The target was Sex-regulated protein janus-B from Drosophila melanogaster.

Target sequence: MKMFKSLRLLPHIVSPFQKCYSTDLISLVGVPRVKITKGQNRYLLVNIHTHGFTKYGRVIVRGADVDNHLAVFDSILEELEPEGICAKILGGGRILNEAENKKIKIYGTSRTFGGADHTRTRNILQAWTTYKDFKITVKQ

Starting minibinder sequence: NSKEEMDEFMDLYKDIWELLQYLFKNANKYLKDPKQAAEAQREIKDFMKILQKEYREGMREFRAQ

Backbone model:
């Protein structure tokens, strides 16, 4: 893909902020906002930031077809710790991703991490390119 | 495949754009030297123009396939 040739300049552009706060904004912005699977997911809503620049955070959605929310949490740590990125769990629930029907339902809670703000999760998913045309509903 | 790669670039573009807007808006809060902050804002603004041009051209080429 030749579309972002100028991305090689991004480290230079953000360098003054990275040097001043000893932070890695490049790694942070590279974390995908959404990762979920087809079908049934347990999910966590997560605020992420670099250790050195905590005032700029991003909220991400992480889901998987797993037996418990701790498994989702472990996967998040494996993804983020090598990049020096801190995570704060905002809550959890379930996502049913009926990709064939372009429908997503967000519901439930996590006993371990509490309930997420599902409306926020819906807004994040609706803005994600893969799901922009999906019908996304929230059930309390 | 090419569609999945395009979707990933579109989502990355949005995230980079949001970061750049944040840094532009807040440069004076985080860079104490006013000359350094002004220079960073100018470079961010110039880079955003280049990035947007590349995004528009890339989208046009993708649609023409």
């Amino acid at each position: 893909m030749k579309m972002f040739k100028s991305l090689r300049l991004l480290p230079h552009i953000v360098s003054p902020f990275q040097k001043c706060y000893s932070t890695d904004l490049i790694s942070l912005v590279g974390v995908p906002r959404v990762k979920i699977t087809k079908g049934q997911n347990r999910y966590l809503l997560v605020n992420i930031h670099t250790h050195g620049f905590t005032k700029y955070g991003r909220v991400i959605v992480r889901g998987a077809d797993v037996d418990n929310h701790l498994a989702v949490f472990d996967s998040i740590l494996e993804e983020l710790e090598p990049e020096g990125i801190c995570a704060k769990i905002l809550g959890g629930g379930r996502i049913l991703n009926e990709a064939e029907n372009k429908k997503i339902k967000i519901y439930g809670t996590s006993r371990t991490f509490g309930g997420a703000d599902h409306t926020r999760t819906r807004n994040i998913l609706q803005a994600w390119t893969t799901y922009k045309d999906f019908k996304i509903t929230v059930k309390q | 495949n090419s569609k999945e790669e395009m979707d990933e670039f579109m989502d990355l573009y949005k995230d980079i754009w949001e970061l750049l807007q944040y840094l532009f808006k807040n440069a004076n809060k985080y860079l104490k030297d006013p000359k350094q902050a002004a220079e960073a804002q100018r470079e961010i603004k110039d880079f955003m123009k280049i990035l947007q041009k590349e995004y528009r051209e890339g989208m046009r080429e993708f649609r023409a396939q």

Every structure and binding outcome here came from prediction, and none from measurement.

The first step introduced A27I, and the predicted verdict for binding was impairment. In the binder's first helix, isoleucine lay against target F17 as alanine had, but binder L23 lost target V14 and L25. The branched side chain may have wedged the surfaces apart. The starting design remained the template, the best design so far and the base for the next mutation.

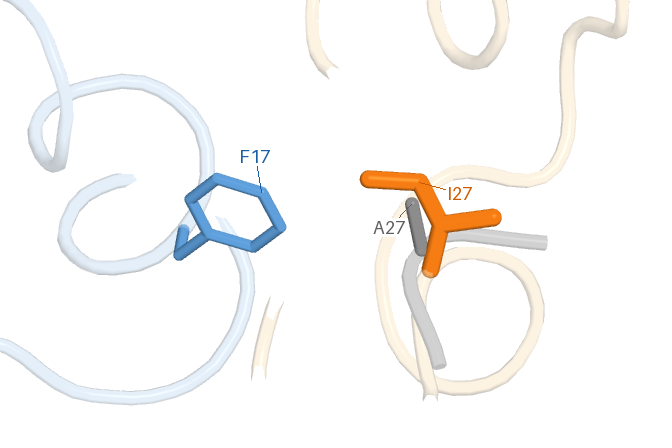
A27I beside target F17, with the old side chain in gray, the new one in orange and the target in blue. The close-ups each come from a single predicted structure, whose polar contacts are dashed; the text follows the consensus of the predictions, so the two can differ.

M10H was computed to be unfavorable for binding the target. Methionine in the first helix had rested on target T129, which histidine only grazed, and neighboring binder D11 lost its hydrogen bond to that residue's backbone. A flexible, nonpolar chain probably fitted here better than a polar ring.

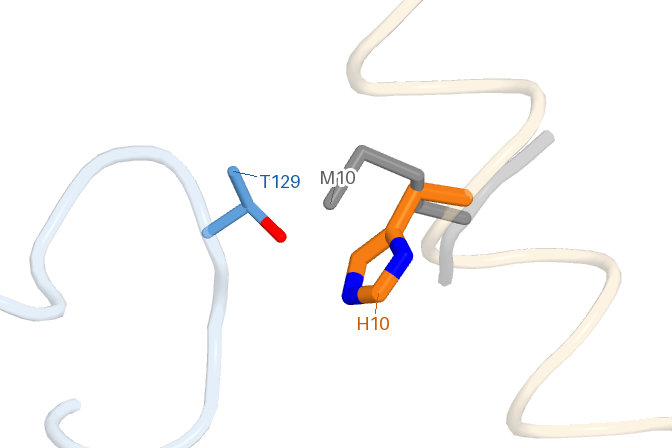
M10H beside target T129.

Given D15A+K29E, the model expected essentially unaltered binding, and the template was kept. Binder position 15, in the first helix, exchanged salt bridges with target R33 and R58 for nonpolar contact with target V29, while position 29 hardly reached the target with either charge. The exchange may have been even, or the two mutations may have offset each other.

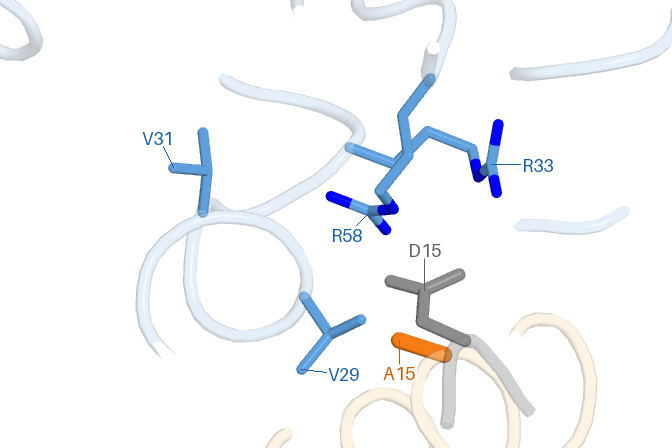
D15A among target V29, V31, R33 and R58.

With D7T, the modelled association seemed to hold, and the template did not change. Threonine sat against target T129 much as aspartate had, suggesting that this first-helix position did not need a negative charge at this stage.

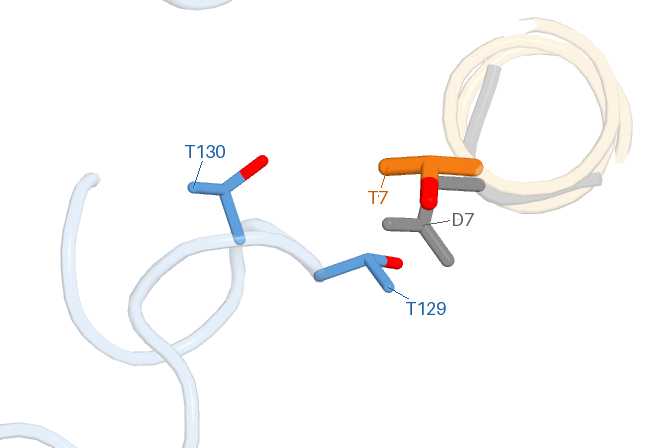
D7T beside target T129 and T130.

When L31Y was introduced, predicted binding was impaired. Leucine in the loop between the binder's helices had touched target P16 and F17, whereas tyrosine kept only F17. As with A27I, binder L23 lost target V14 and L25, hinting that extra bulk near F17 disturbed the neighboring fit.

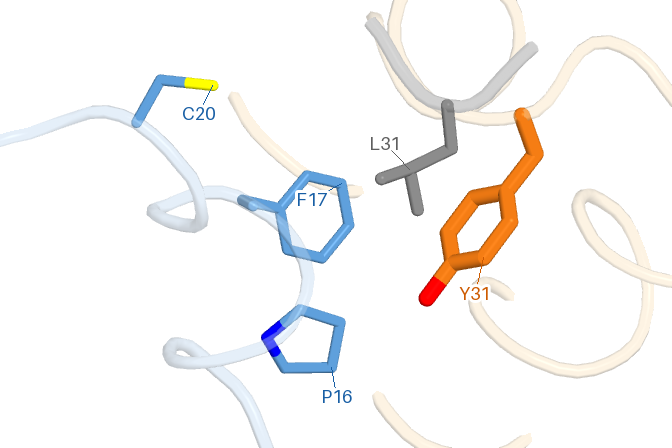
L31Y near target P16, F17 and C20.

L19I+I44F was predicted to be strongly unfavorable. In the template, L19 of the first helix nestled among target L25, V29 and Y56, and I44 of the second met target F17. The mutant could not be placed reliably on the target, so its contacts were unknown. Either the altered branching or the larger ring could have spoiled the fit.

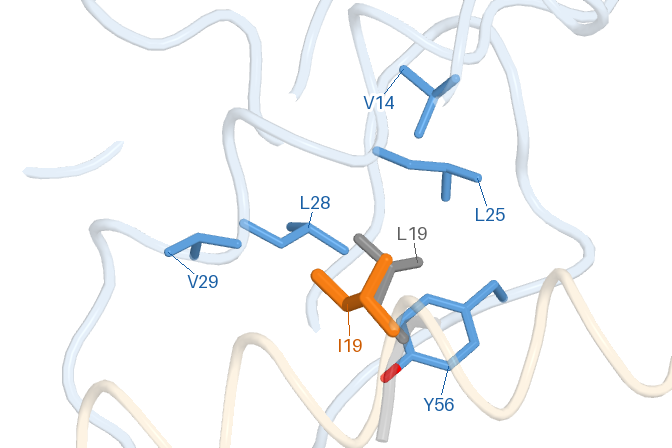
L19I with target V14, L25, L28, V29 and Y56.

Given F9Y+D15S, the model expected diminished binding. In the first helix, Y9 kept target F4 and gained K2 but lost M1 and M3. Binder S15 touched target V29 and hydrogen-bonded to R58 in place of the aspartate's salt bridges. Either new hydroxyl may have been costly to bury beside nonpolar groups, but this step did not separate them.

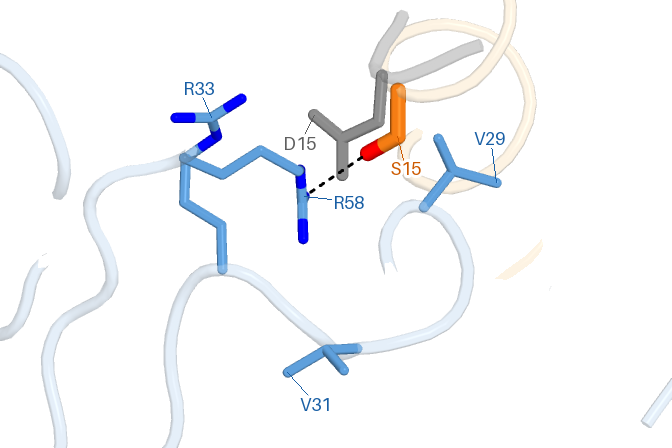
D15S among target V29, V31, R33 and R58.

With L12K+Y22F, the predicted association improved, and this design became the template. In the first helix, F22 kept the tyrosine's contacts with target F53 and Y56 and added K55. Binder L12 had only skimmed target L7 and V29, and lysine found no consistent partner. Removing the hydroxyl may have suited the aromatic patch, while lysine may have suited a largely exposed site; neither was tested alone.

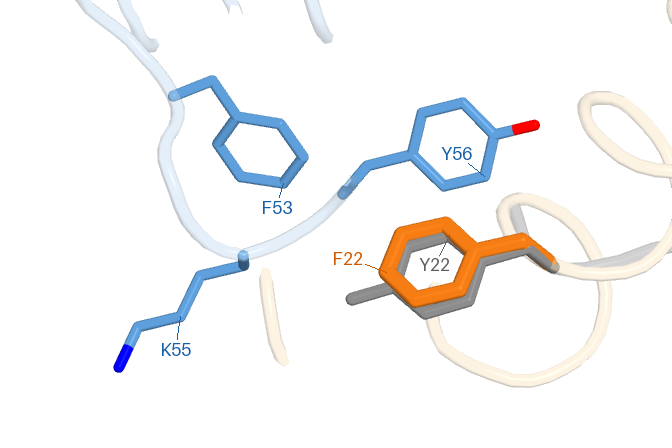
Y22F beside target F53, K55 and Y56.

When E43L+G58Y was introduced, the computed verdict was slight impairment. In the second helix, L43 gave up the glutamate's hydrogen bond to target H12 and scarcely reached I13. Binder Y58 met target K2, but binder M6 and F9 lost target M3. The new contacts apparently did not quite repay the losses.

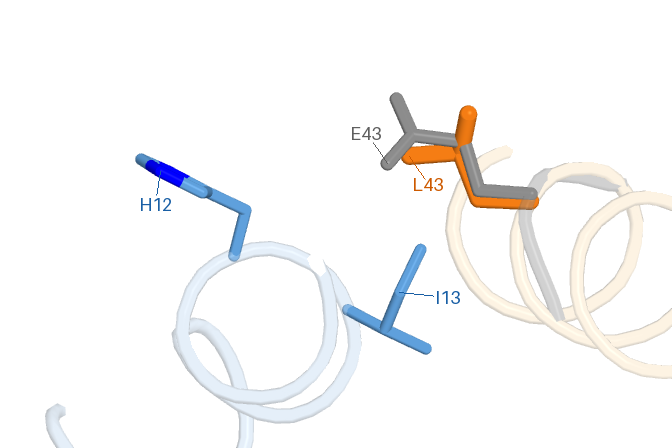
E43L near target H12 and I13.

L51F came out as highly unfavorable for predicted binding. This second-helix position touched target F4 before and after, while binder M6 and F9 lost target M3 and binder L19 lost a backbone hydrogen bond to target Y56. The ring may have crowded the target's N-terminal segment, although the contacts did not fully explain so large a drop.

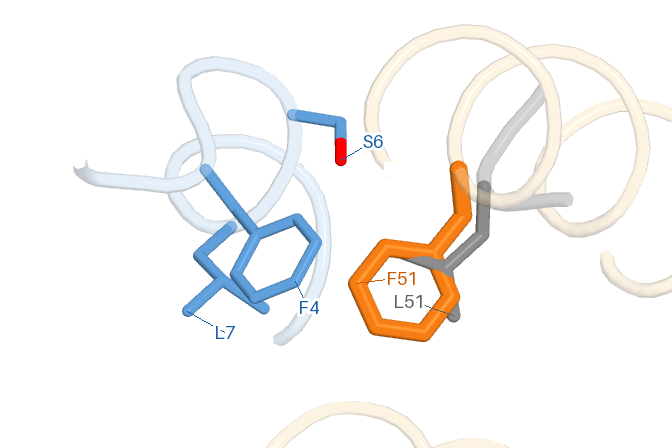
L51F beside target F4, S6 and L7.

Given E18D, the model expected improved binding, and the mutation joined the template. Shortening this first-helix side chain removed its salt bridge with target R33 and left only a glancing contact with target Y56. However, binder D11 gained a salt bridge and a backbone hydrogen bond with R33, and binder D15 now lay against it. The arginine seemed to have been released to a better-placed partner.

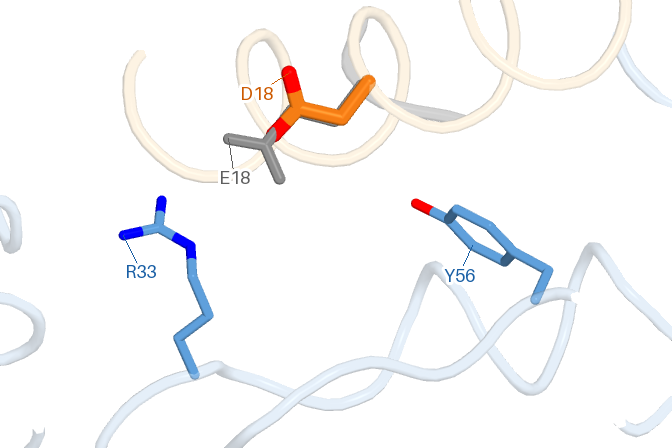
E18D near target R33 and Y56.

With D7A+D15S, the modelled association deteriorated sharply. Binder A7 touched target W128, without the aspartate's packing and backbone hydrogen bond at target T129. Binder S15 met target V29 and replaced the salt bridges to R33 and R58 with hydrogen bonds, while binder D11 lost its bond to the backbone of T129. Disturbing both polar sites together may have loosened the whole network.

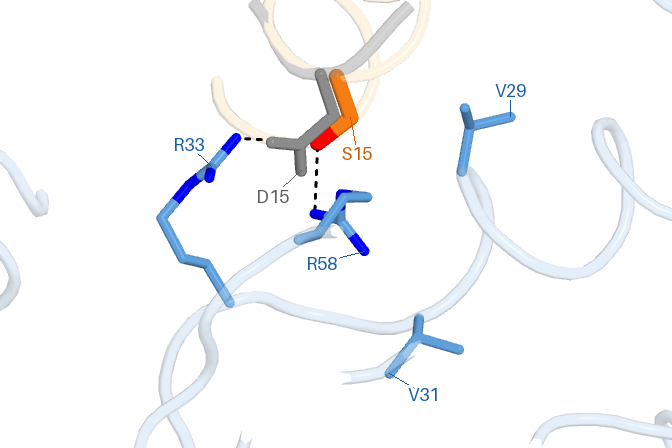
D15S with target V29, V31, R33 and R58.

When I16V+Y30L was introduced, the predicted verdict was slight improvement, and both mutations were carried forward. These smaller first-helix residues kept their predecessors' partners: target L7, L10 and V29 for V16, and target F17, Y21, F53 and K55 for L30. The hydrogen bond to Y21 survived, since it came from the binder's backbone. Binder L31 also reached target C20, perhaps reflecting a closer fit, though the contacts gave no clear cause.

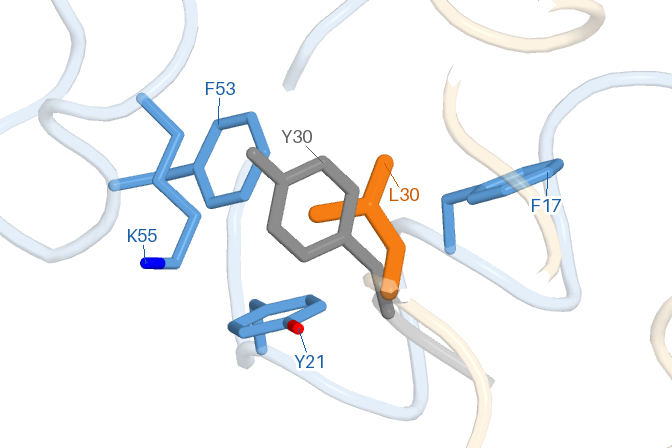
Y30L among target F17, Y21, F53 and K55.

D7A+Y55F had no appreciable effect on computed binding, so the template stood. Binder A7 still touched target T129, and F55 in the second helix still lay against target F4. Unless their effects cancelled, neither the carboxylate nor the hydroxyl contributed much in this template.

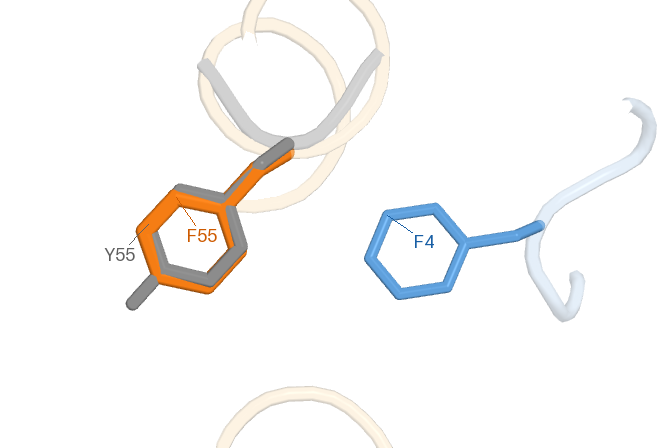
Y55F beside target F4.

Given D18K+I50N, the model expected slightly diminished binding. Both binder positions stayed at the fringe, 18 near target Y56 and 50 near target S6. Elsewhere, binder K14 came close to the like-charged target R33, and binder Y13, E54 and Y55 lost their packing on target F4. Added positive charge, or asparagine's poor helix-forming tendency, may have acted indirectly.

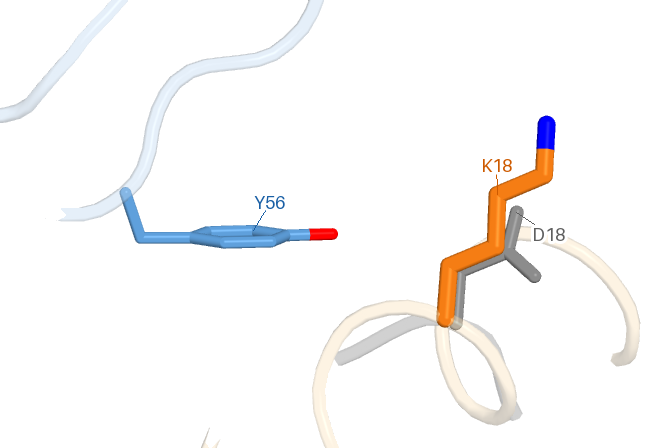
D18K near target Y56.

With D11I+Y13I, the predicted association deteriorated. Binder I11 touched target R33, W128 and T129, but could not reproduce the aspartate's salt bridge to R33 or its hydrogen bonds to T129. Binder I13 kept target F4 and added L7. The lost polar bonds were the likelier cause, although the missing aromatic ring could also have mattered.

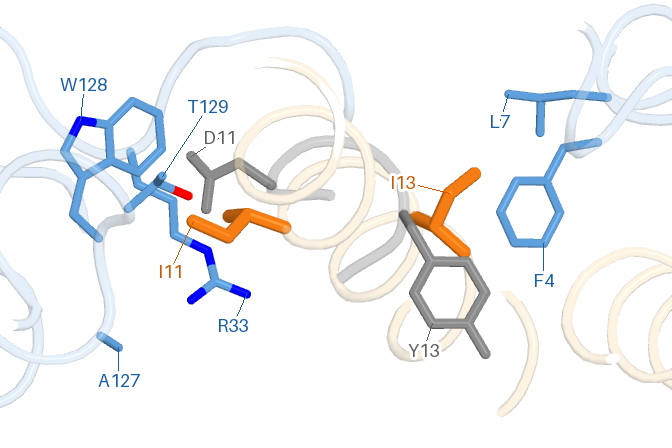
D11I+Y13I with target F4, L7, R33, A127, W128 and T129.

When D15A was introduced alone, the predicted verdict was improvement, and it entered the template. Alanine again exchanged the salt bridges with target R33 and R58 for contact with V29. This time binder D7 gained hydrogen bonds to target W128 and the backbone of T129, while binder D11 lost its own bond to that backbone. The small side chain may have let the helix settle differently. The earlier neutral result could have reflected either K29E or the older template.

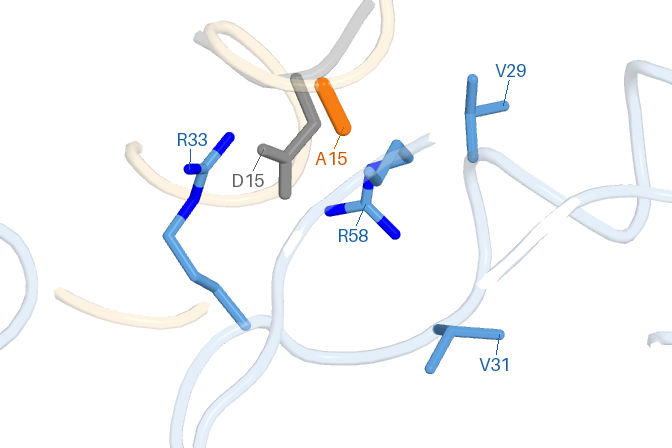
D15A with target V29, V31, R33 and R58.

D7A on its own was computed to be unfavorable, and it was not kept. Binder D7 had by now been hydrogen-bonding to target W128, T129 and T130, whereas alanine merely touched T129. That network probably explained why a mutation tolerated alongside Y55F had become costly.

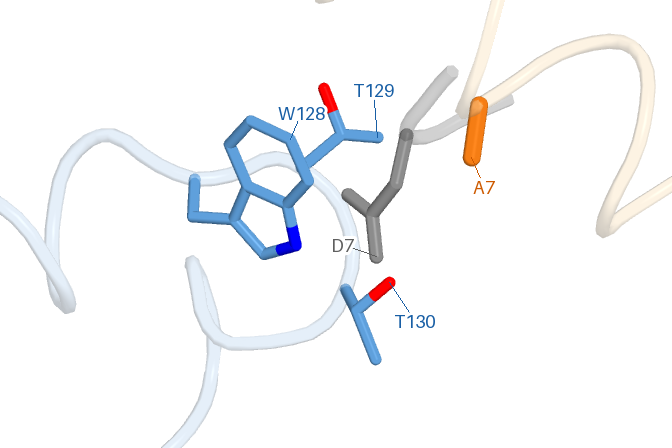
D7A beside target W128, T129 and T130.

The best design overall carried L12K+D15A+I16V+E18D+Y22F+Y30L. Its interface was modelled with confidence, and it was predicted to bind far better than the starting design.

Final sequence: NSKEEMDEFMDKYKAVWDLLQFLFKNANKLLKDPKQAAEAQREIKDFMKILQKEYREGMREFRAQ

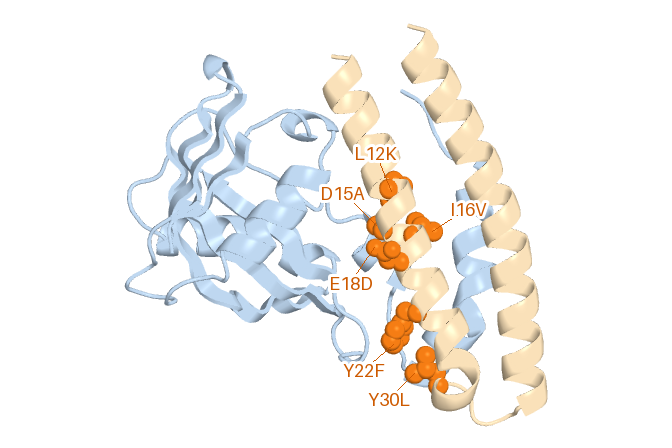
The whole final complex, with the target in pale blue, the binder in pale orange and the side chains that differ from the start as orange spheres.

Overall, the predictions favored a nonpolar face of moderately sized side chains. Binder V16, L19 and L23 covered target L7, L10, V14, L25 and V29, while binder A27, L30, L31, A40 and I44 surrounded target F17. Aromatic rings served at binder F22, against target F53 and Y56, and at binder F47, against target L9, L10 and I13. Binder F9, Y13, L51 and Y55 gathered around target F4, with binder E54 hydrogen-bonding to target K5 and S6.

At the polar patch formed by target R33 and W128 to T130, the predictions favored aspartates at binder positions 7 and 11, together with aspartate over glutamate at 18 and, in the late template, alanine at 15. Salt bridges were therefore not always worth preserving.

The predictions disfavored extra bulk at binder positions 27, 31 and especially 51, as well as histidine at 10. Serine at 15, isoleucine at 11 or 19, and phenylalanine at 44 also appeared only in designs with poorer predicted binding, but always alongside another mutation, so the case against each was less certain.